# Fitting a nanobody to a bacterial GIY-YIG nuclease superfamily protein

The site on this bacterial GIY-YIG nuclease superfamily protein posed a mixed chemical problem. Across its strands, loops and helical surface, hydrophobic side chains lay among charged ones, so a binder had to cover greasy surface while leaving nearby charges a partner or access to water.

Target sequence: MLLQVSMMYVYILKSLKIPERYYVGSTHDLKRRLKEHNAGYSHHTNRYKPWRIELYLGFTDERKARKFETYLKSGSGRAFAKMHF

Starting nanobody (VHH): QVQLQESGGGLVQAGGSLRLSCAASGRTSSINEMAWFRQTPGKEREFVAAIDFVLEVTLYADSVKGRLTISRGNAKNTVSLQMNVLKPDDTAVYYCAAHDPLYINGYRYWGQGTQVTVSS

Predicted structure:
Amino acid sequence: MLLQVSMMYVYILKSLKIPERYYVGSTHDLKRRLKEHNAGYSHHTNRYKPWRIELYLGFTDERKARKFETYLKSGSGRAFAKMHF
Amino acid sequence: QVQLQESGGGLVQAGGSLRLSCAASGRTSSINEMAWFRQTPGKEREFVAAIDFVLEVTLYADSVKGRLTISRGNAKNTVSLQMNVLKPDDTAVYYCAAHDPLYINGYRYWGQGTQVTVSS
């Protein structure tokens, strides 16, 4: 059996409807989560669908992924993302 | 460094079909996503459809779901837009766009556009 690493992704979506709108989230499955956002299953993202993935970062440690997600959702993290992404 | 060339535009009657094509040439090795946008005079450019080659995901504007289909062409970095049941509201210049992950913030490369005119 080959080694299988379970990755947690922290991702940034950008709205194709309203270009300035972006959303930060995390998931084990980027493709499925993107489909869910674009199908309107999330209150936070339905208004600005469709979304595309601008970037994602993979973490082997889920706690670090959640910390980074929390950072990107903070005031300083939003400023960082707006400046660099 | 990347050039996009649209083809397939023209005049079509309402209810008809049209197939647009876009080919990327030049330094295309990093292109991971291609898209179609459209624009009518006096309005901002509007998203139509996109295909992500890495994640293998297609995306559509709500206004075109079920009528327009983006697909990967036979040649590398080629996409097409199959347009069915066309309406006069679909009249626009259609632009091909490409995302290069080396250049963060959306689509860096754009074609010159191809006119689609749908008559009633």

Numbering is sequential along each chain and follows no antibody scheme. All structures and binding outcomes were computed, with no affinity measurements behind them.

## 1. Tyr107Phe

Tyr107Phe — predicted call: better. In the binder's CDR3, both rings rested against target Leu16 and Arg52. The hydroxyl appeared dispensable, although the unchanged contacts did not explain the gain. This variant became the running best.

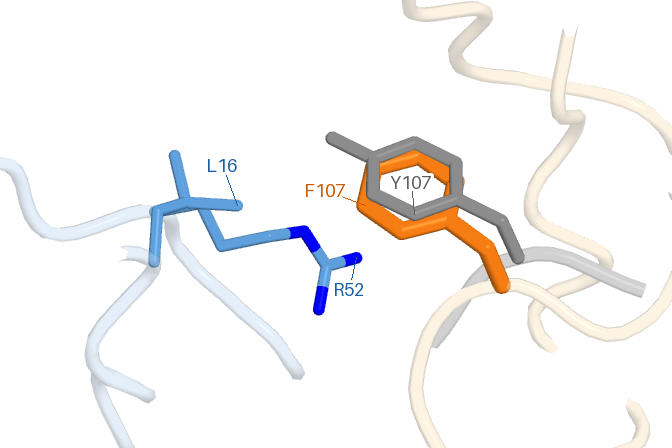
Tyr107Phe beside target Leu16 and Arg52, with the old side chain gray, the new one orange and target residues blue. Each close-up shows one of several predicted models, with close polar atoms joined by dashes; only those that persist from model to model count as bonds in the text.

## 2. Leu55Asp

With Leu55Asp, the modelled complex seemed far more loosely bound. In CDR2, Leu55 had packed against target Ile53 and Tyr56 and made a backbone hydrogen bond to Lys31. The variant had no reliable pose, plausibly because a carboxylate is costly to bury against hydrophobic surface. Leucine stayed.

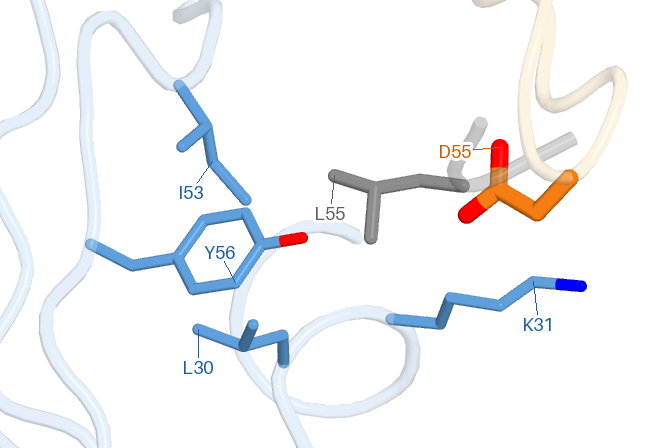
Leu55Asp laid onto the earlier pose, near target Leu30, Lys31, Ile53 and Tyr56.

## 3. His99Arg and Asn105Ser

After His99Arg and Asn105Ser, the binder was predicted to hold the target far more loosely than the running best did. In CDR3, Arg99 gained a salt bridge to target Glu54, but replaced histidine's hydrogen bond to target Arg52 with a nearby like charge. Ser105 lost asparagine's backbone hydrogen bond to Glu54. Repulsion or the lost bonds may have outweighed the bridge, and neither change was kept.

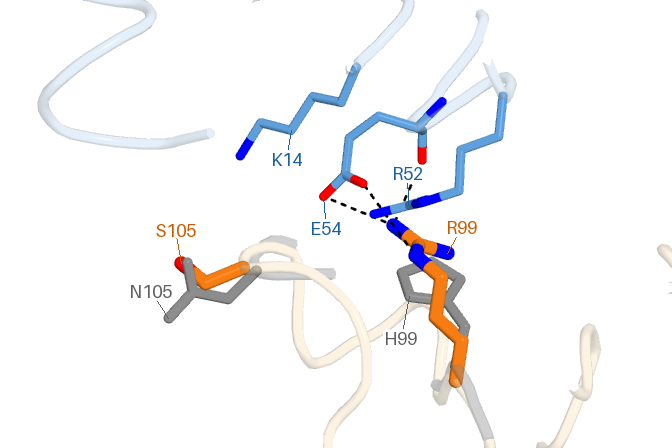
His99Arg and Asn105Ser with target Lys14, Arg52 and Glu54.

## 4. Asn105Asp

Asn105Asp — predicted call: no real difference. Aspartate preserved the backbone hydrogen bond to target Glu54, an interaction that need not depend on the side-chain amide. Binder His99 lost its bond to target Arg52 without evident net cost. Asn105 stayed.

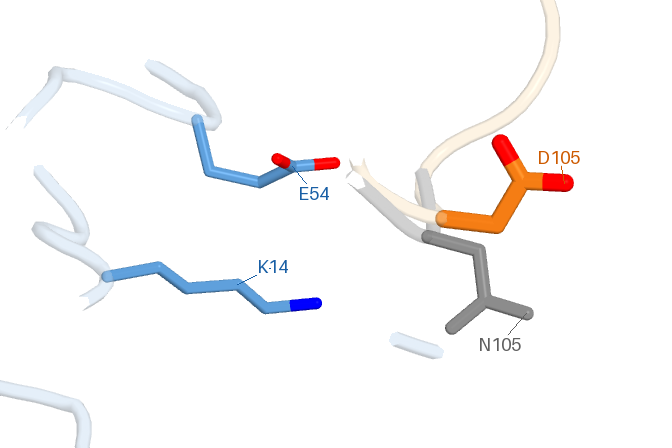
Asn105Asp beside target Lys14 and Glu54.

## 5. Leu59His

With Leu59His, the modelled complex seemed about as tightly bound. Leu59 in CDR2 had leaned on target Arg52. Histidine also reached target Leu16 and Leu34 and hydrogen-bonded to the Trp51 backbone. The cost of stripping water from its polar ring may have offset those gains, and the change was not adopted.

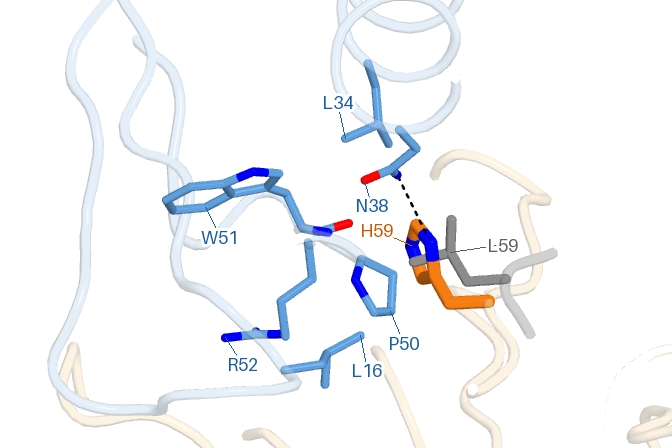
Leu59His among target Leu16, Leu34, Trp51 and Arg52.

## 6. Asn105Leu and Gly106Arg

After Asn105Leu and Gly106Arg, the binder's predicted hold was far looser than that of the running best. Both original CDR3 residues had made backbone hydrogen bonds to target Glu54, whereas the variant could not be placed with confidence. Added bulk may have distorted the loop, but neither change could be blamed individually. Both were dropped.

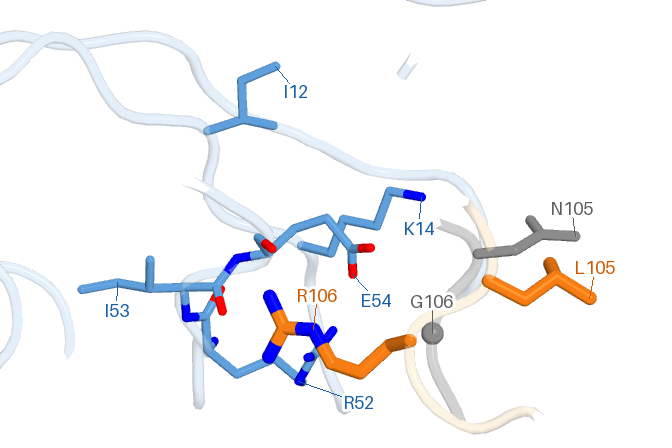
Asn105Leu and Gly106Arg laid onto the earlier pose, near target Lys14, Arg52 and Glu54.

## 7. Leu55Met and Val57Glu

Leu55Met with Val57Glu — predicted call: far worse. Binder Val57 had lain against target Lys31 and Leu34, extending the CDR2 packing around Leu55. Although glutamate could in principle pair with that lysine, no dependable pose emerged. A charge beside Leu34 or methionine's flexibility may have unsettled the patch, and the running best stood.

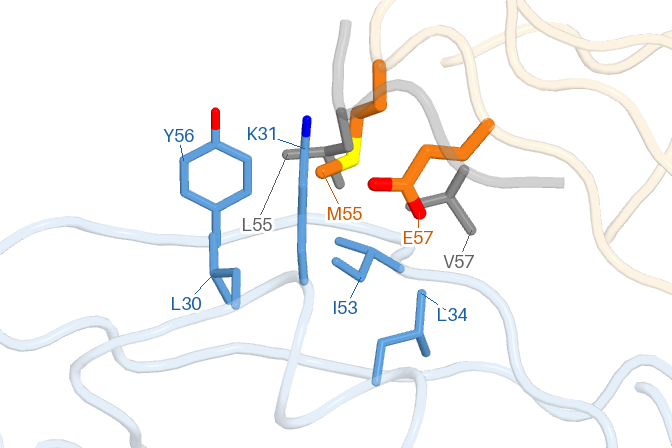
Leu55Met and Val57Glu with target Lys31, Leu34, Ile53 and Tyr56.

## 8. Leu55Tyr and Tyr103Leu

With Leu55Tyr and Tyr103Leu, the computed complex seemed far more loosely bound, and its arrangement was uncertain. Tyr103 in CDR3 had only grazed target Glu54. A large ring at binder position 55 might have crowded target Ile53 and Tyr56, though Tyr103 could also have supported its own loop. Neither change was retained.

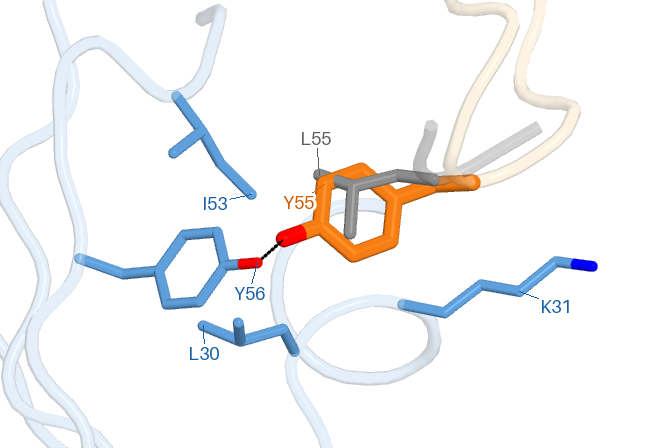
Leu55Tyr beside target Leu30, Lys31, Ile53 and Tyr56.

## 9. Gly106Ser

After Gly106Ser, the binder was expected to hold on about as tightly as the running best. Serine hydrogen-bonded to target Glu54, as glycine's backbone had, while binder His99 lost its bond to target Arg52. There appeared to be room for a small polar side chain, but glycine was carried forward.

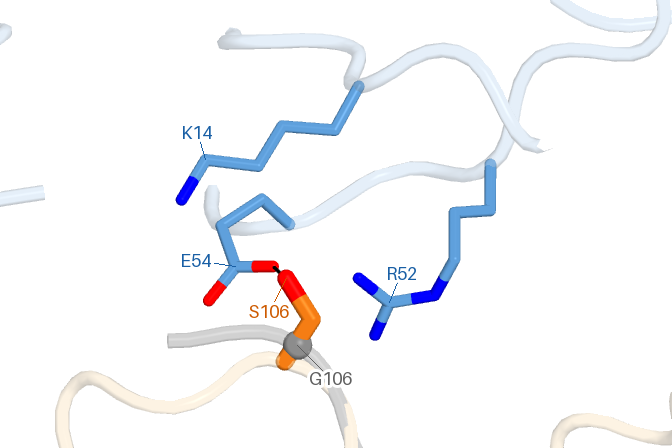
Gly106Ser with target Lys14, Arg52 and Glu54.

## 10. Leu55Asn and Gly106Ile

Leu55Asn with Gly106Ile — predicted call: far worse. The binder adopted a different pose, with Asn55 brushing target Ile18 and Ile106 lying against target Val24 and Lys73. Lost hydrophobic packing in CDR2, new bulk in CDR3 or both may have displaced it. The pair was discarded.

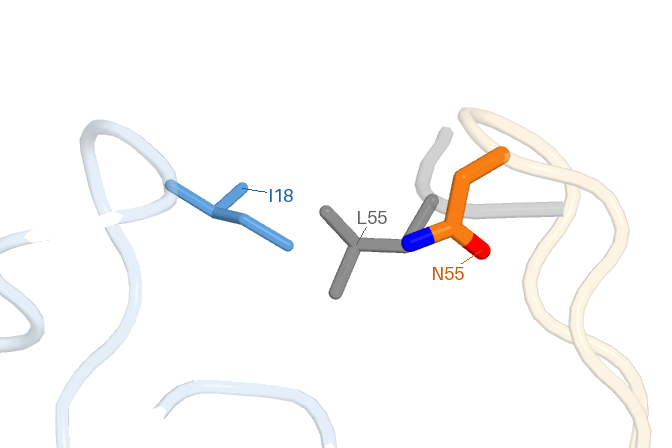
Leu55Asn near target Ile18, with the old binder laid onto the new pose.

## 11. Leu59Phe and Ile104Ala

With Leu59Phe and Ile104Ala, the modelled complex seemed more loosely bound. Phe59 spread across target Leu16, Leu34, Trp51 and Arg52, but binder Leu55 lost contact with target Tyr56. In CDR3, alanine gave up most of isoleucine's packing against target Glu54, Leu55 and Phe85. Either a ring-induced shift or the shorter side chain could have been responsible, and neither was kept.

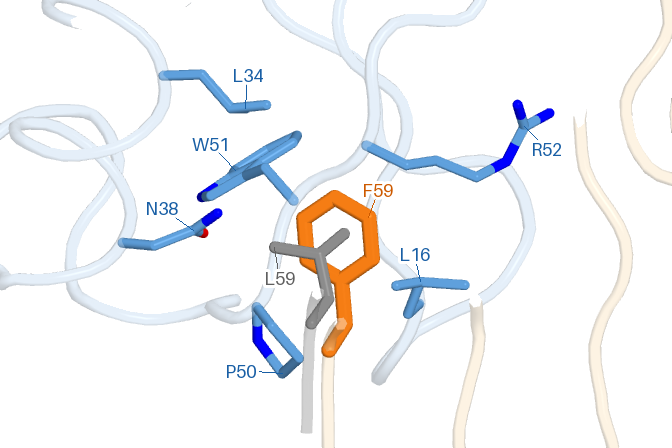
Leu59Phe among target Leu16, Leu34, Trp51 and Arg52.

## 12. Leu55Ile and Phe107Pro

After Leu55Ile and Phe107Pro, the predicted grip was far weaker than that of the running best, with no trustworthy pose. Proline removed the ring covering target Leu16 and Arg52 and constrained the CDR3 backbone. Isoleucine, branching closer to the backbone than leucine, may also have fitted poorly against target Ile53. Both changes were set aside.

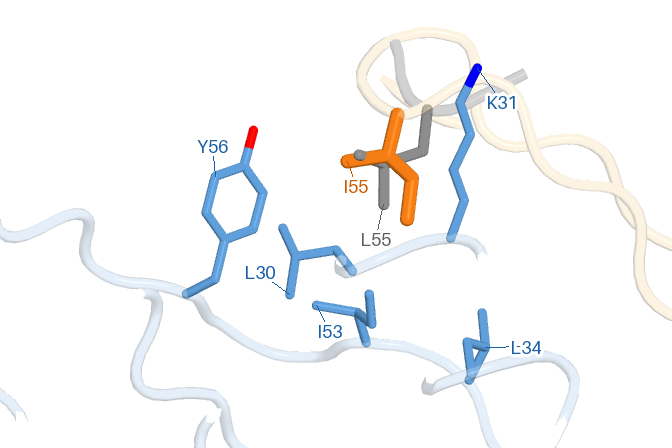
Leu55Ile with target Leu30, Lys31, Ile53 and Tyr56.

## 13. Leu59Met and Ile104Ser

Leu59Met with Ile104Ser — predicted call: better. Met59 kept the contact with target Arg52 and added Leu16, perhaps because a flexible nonpolar chain could adapt to both. Ser104 surrendered isoleucine's packing and merely skimmed target Glu54. Binder Leu55 gained target Leu30 but lost its Tyr56 contact and its backbone bond to Lys31. The credit could not be divided, and both changes entered the running best.

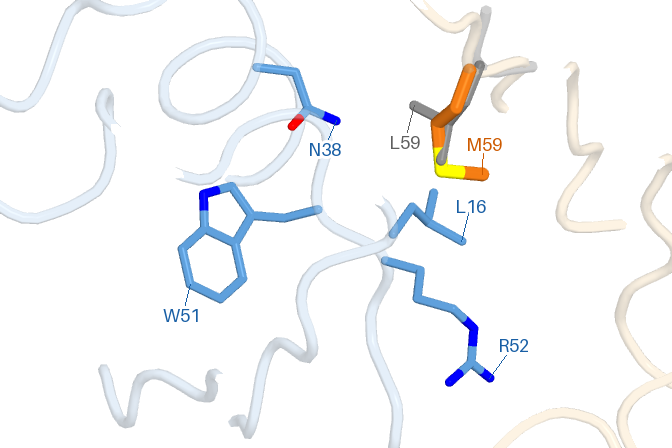
Leu59Met beside target Leu16, Asn38, Trp51 and Arg52.

## 14. Glu56Gln and Met59Asn

With Glu56Gln and Met59Asn, the computed complex seemed far more loosely bound and lacked a credible pose. Glu56 in CDR2 had scarcely touched target Lys31, whereas Met59 had covered target Leu16 and Arg52. Short, polar asparagine plausibly failed to replace that packing, though its effect was not isolated. The running best was unchanged.

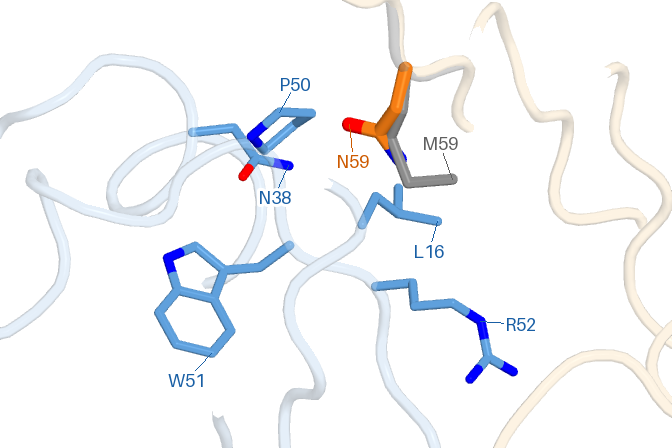
Met59Asn laid onto the earlier pose, near target Leu16, Trp51 and Arg52.

## 15. Val54Glu and Ser104Arg

After Val54Glu and Ser104Arg, the binder was predicted to hold on more loosely than the running best. Binder position 54, in CDR2, remained at the fringe of target Tyr56. Arg104 hydrogen-bonded to the backbones of target Lys82 and Met83 and lay against Phe85. These added contacts did not explain the decline, and both changes were dropped.

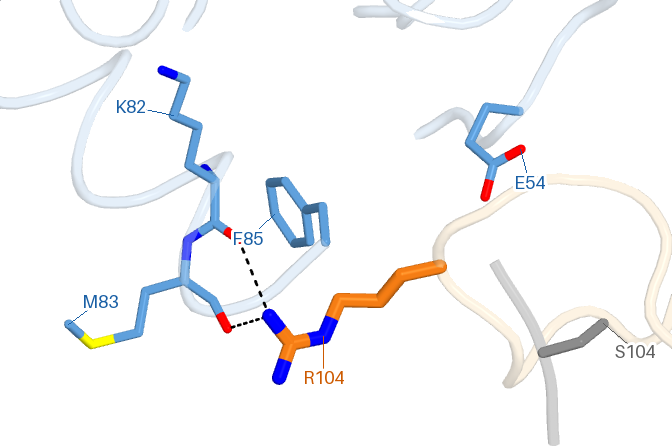
Ser104Arg near target Lys82, Met83 and Phe85, with the old binder laid onto the new pose.

## 16. Phe107Arg

Phe107Arg — predicted call: far worse. Where the ring had covered target Leu16 and Arg52, arginine found no lasting contact. Binder Arg108 came close to the like charge of target Arg52, and binder Gly106 lost its backbone bond to target Glu54. This lone change suggested that the patch suited a neutral ring much better than a positive charge. Phe107 stayed.

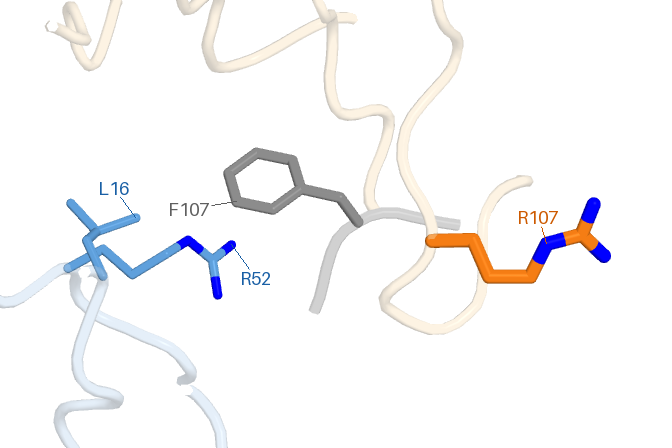
Phe107Arg beside target Leu16 and Arg52.

## 17. Glu33Leu and Met59Lys

With Glu33Leu and Met59Lys, the modelled complex seemed far more loosely bound, and no convincing pose remained. Leucine removed the CDR1 salt bridge to target Arg52 and offered no side-chain hydrogen bond in return. Lysine put a positive charge where methionine had touched that same arginine. Either could have done the damage, and neither was kept.

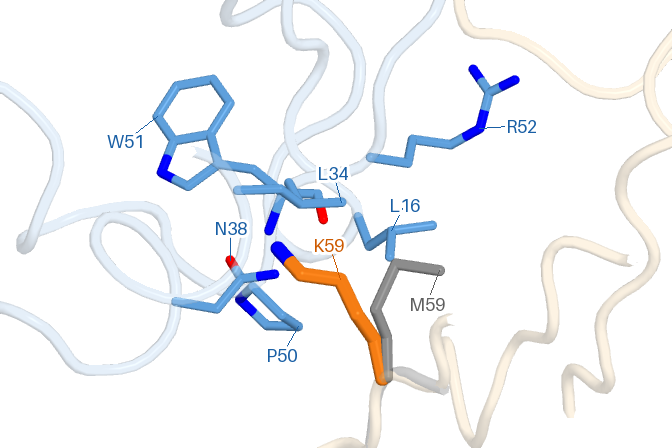
Met59Lys laid onto the earlier pose, near target Leu16, Leu34 and Arg52.

## 18. Glu33Gln and Glu56Gln

After Glu33Gln and Glu56Gln, the binder was predicted to hold the target more tightly than the running best did. Gln33 exchanged the salt bridge for hydrogen bonds to target Arg52 and the Ile53 backbone, possibly benefiting from an amide's ability to both donate and accept. Gln56, like glutamate, hardly reached target Lys31. Binder Leu55 regained its backbone bond to Lys31, while His99 and Gly106 lost their bonds to target Arg52 and Glu54, respectively. Both changes were kept, their separate contributions unresolved.

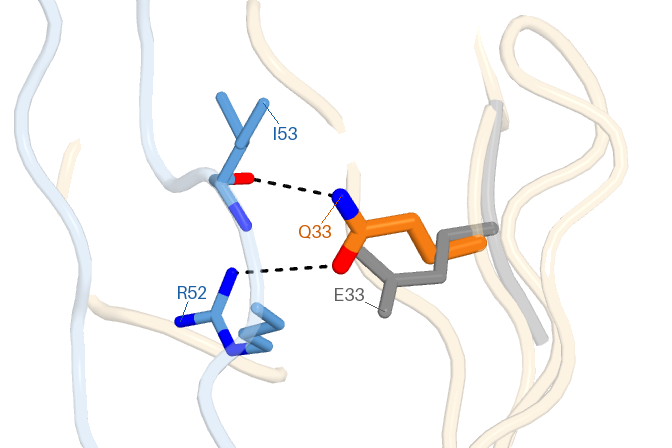
Glu33Gln beside target Arg52 and Ile53.

## The resulting design

The best design overall was variant 18, carrying Glu33Gln, Glu56Gln, Leu59Met, Ile104Ser and Tyr107Phe. It was predicted to bind far better than the starting nanobody, and its interface was modelled with confidence.

Final sequence: QVQLQESGGGLVQAGGSLRLSCAASGRTSSINQMAWFRQTPGKEREFVAAIDFVLQVTMYADSVKGRLTISRGNAKNTVSLQMNVLKPDDTAVYYCAAHDPLYSNGFRYWGQGTQVTVSS

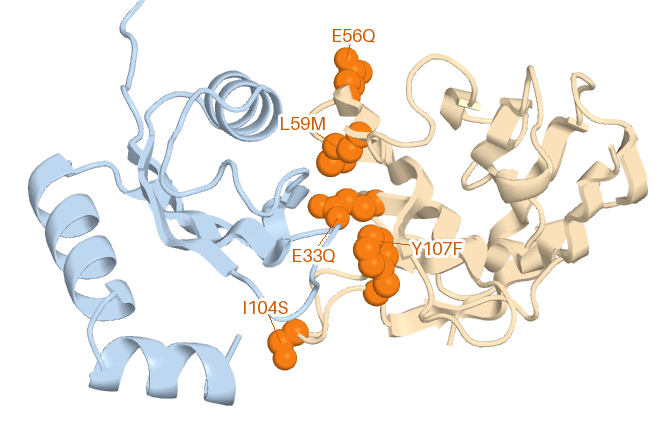
The final complex, with the target pale blue, the binder pale orange and side chains that differ from the start as orange spheres.

## What the predictions favored

The predictions favored uncharged cover over target Leu16 and Arg52, supplied by an aromatic ring at binder position 107 and a flexible hydrophobic chain at 59. Framework Phe47, never varied, extended that cover to target Pro50. At binder position 33, the best design offered Arg52 a neutral hydrogen-bonding partner, so a salt bridge appeared unnecessary.

A second patch rested on aliphatic binder residues, with Leu55 against target Leu30 and Ile53, and Val57 against target Lys31 and Leu34. Every variant replacing Leu55 was predicted to be far worse, although only aspartate was tested alone. In CDR3, small polar residues were tolerated at positions 104 to 106, and packing against target Phe85 appeared optional.

The predictions argued against positive charge near target Arg52 and negative charge at binder position 55. Less certainly, because the evidence came from paired changes, they also disfavored bulk at binder position 106, glutamate at 57 and a short polar side chain at 59.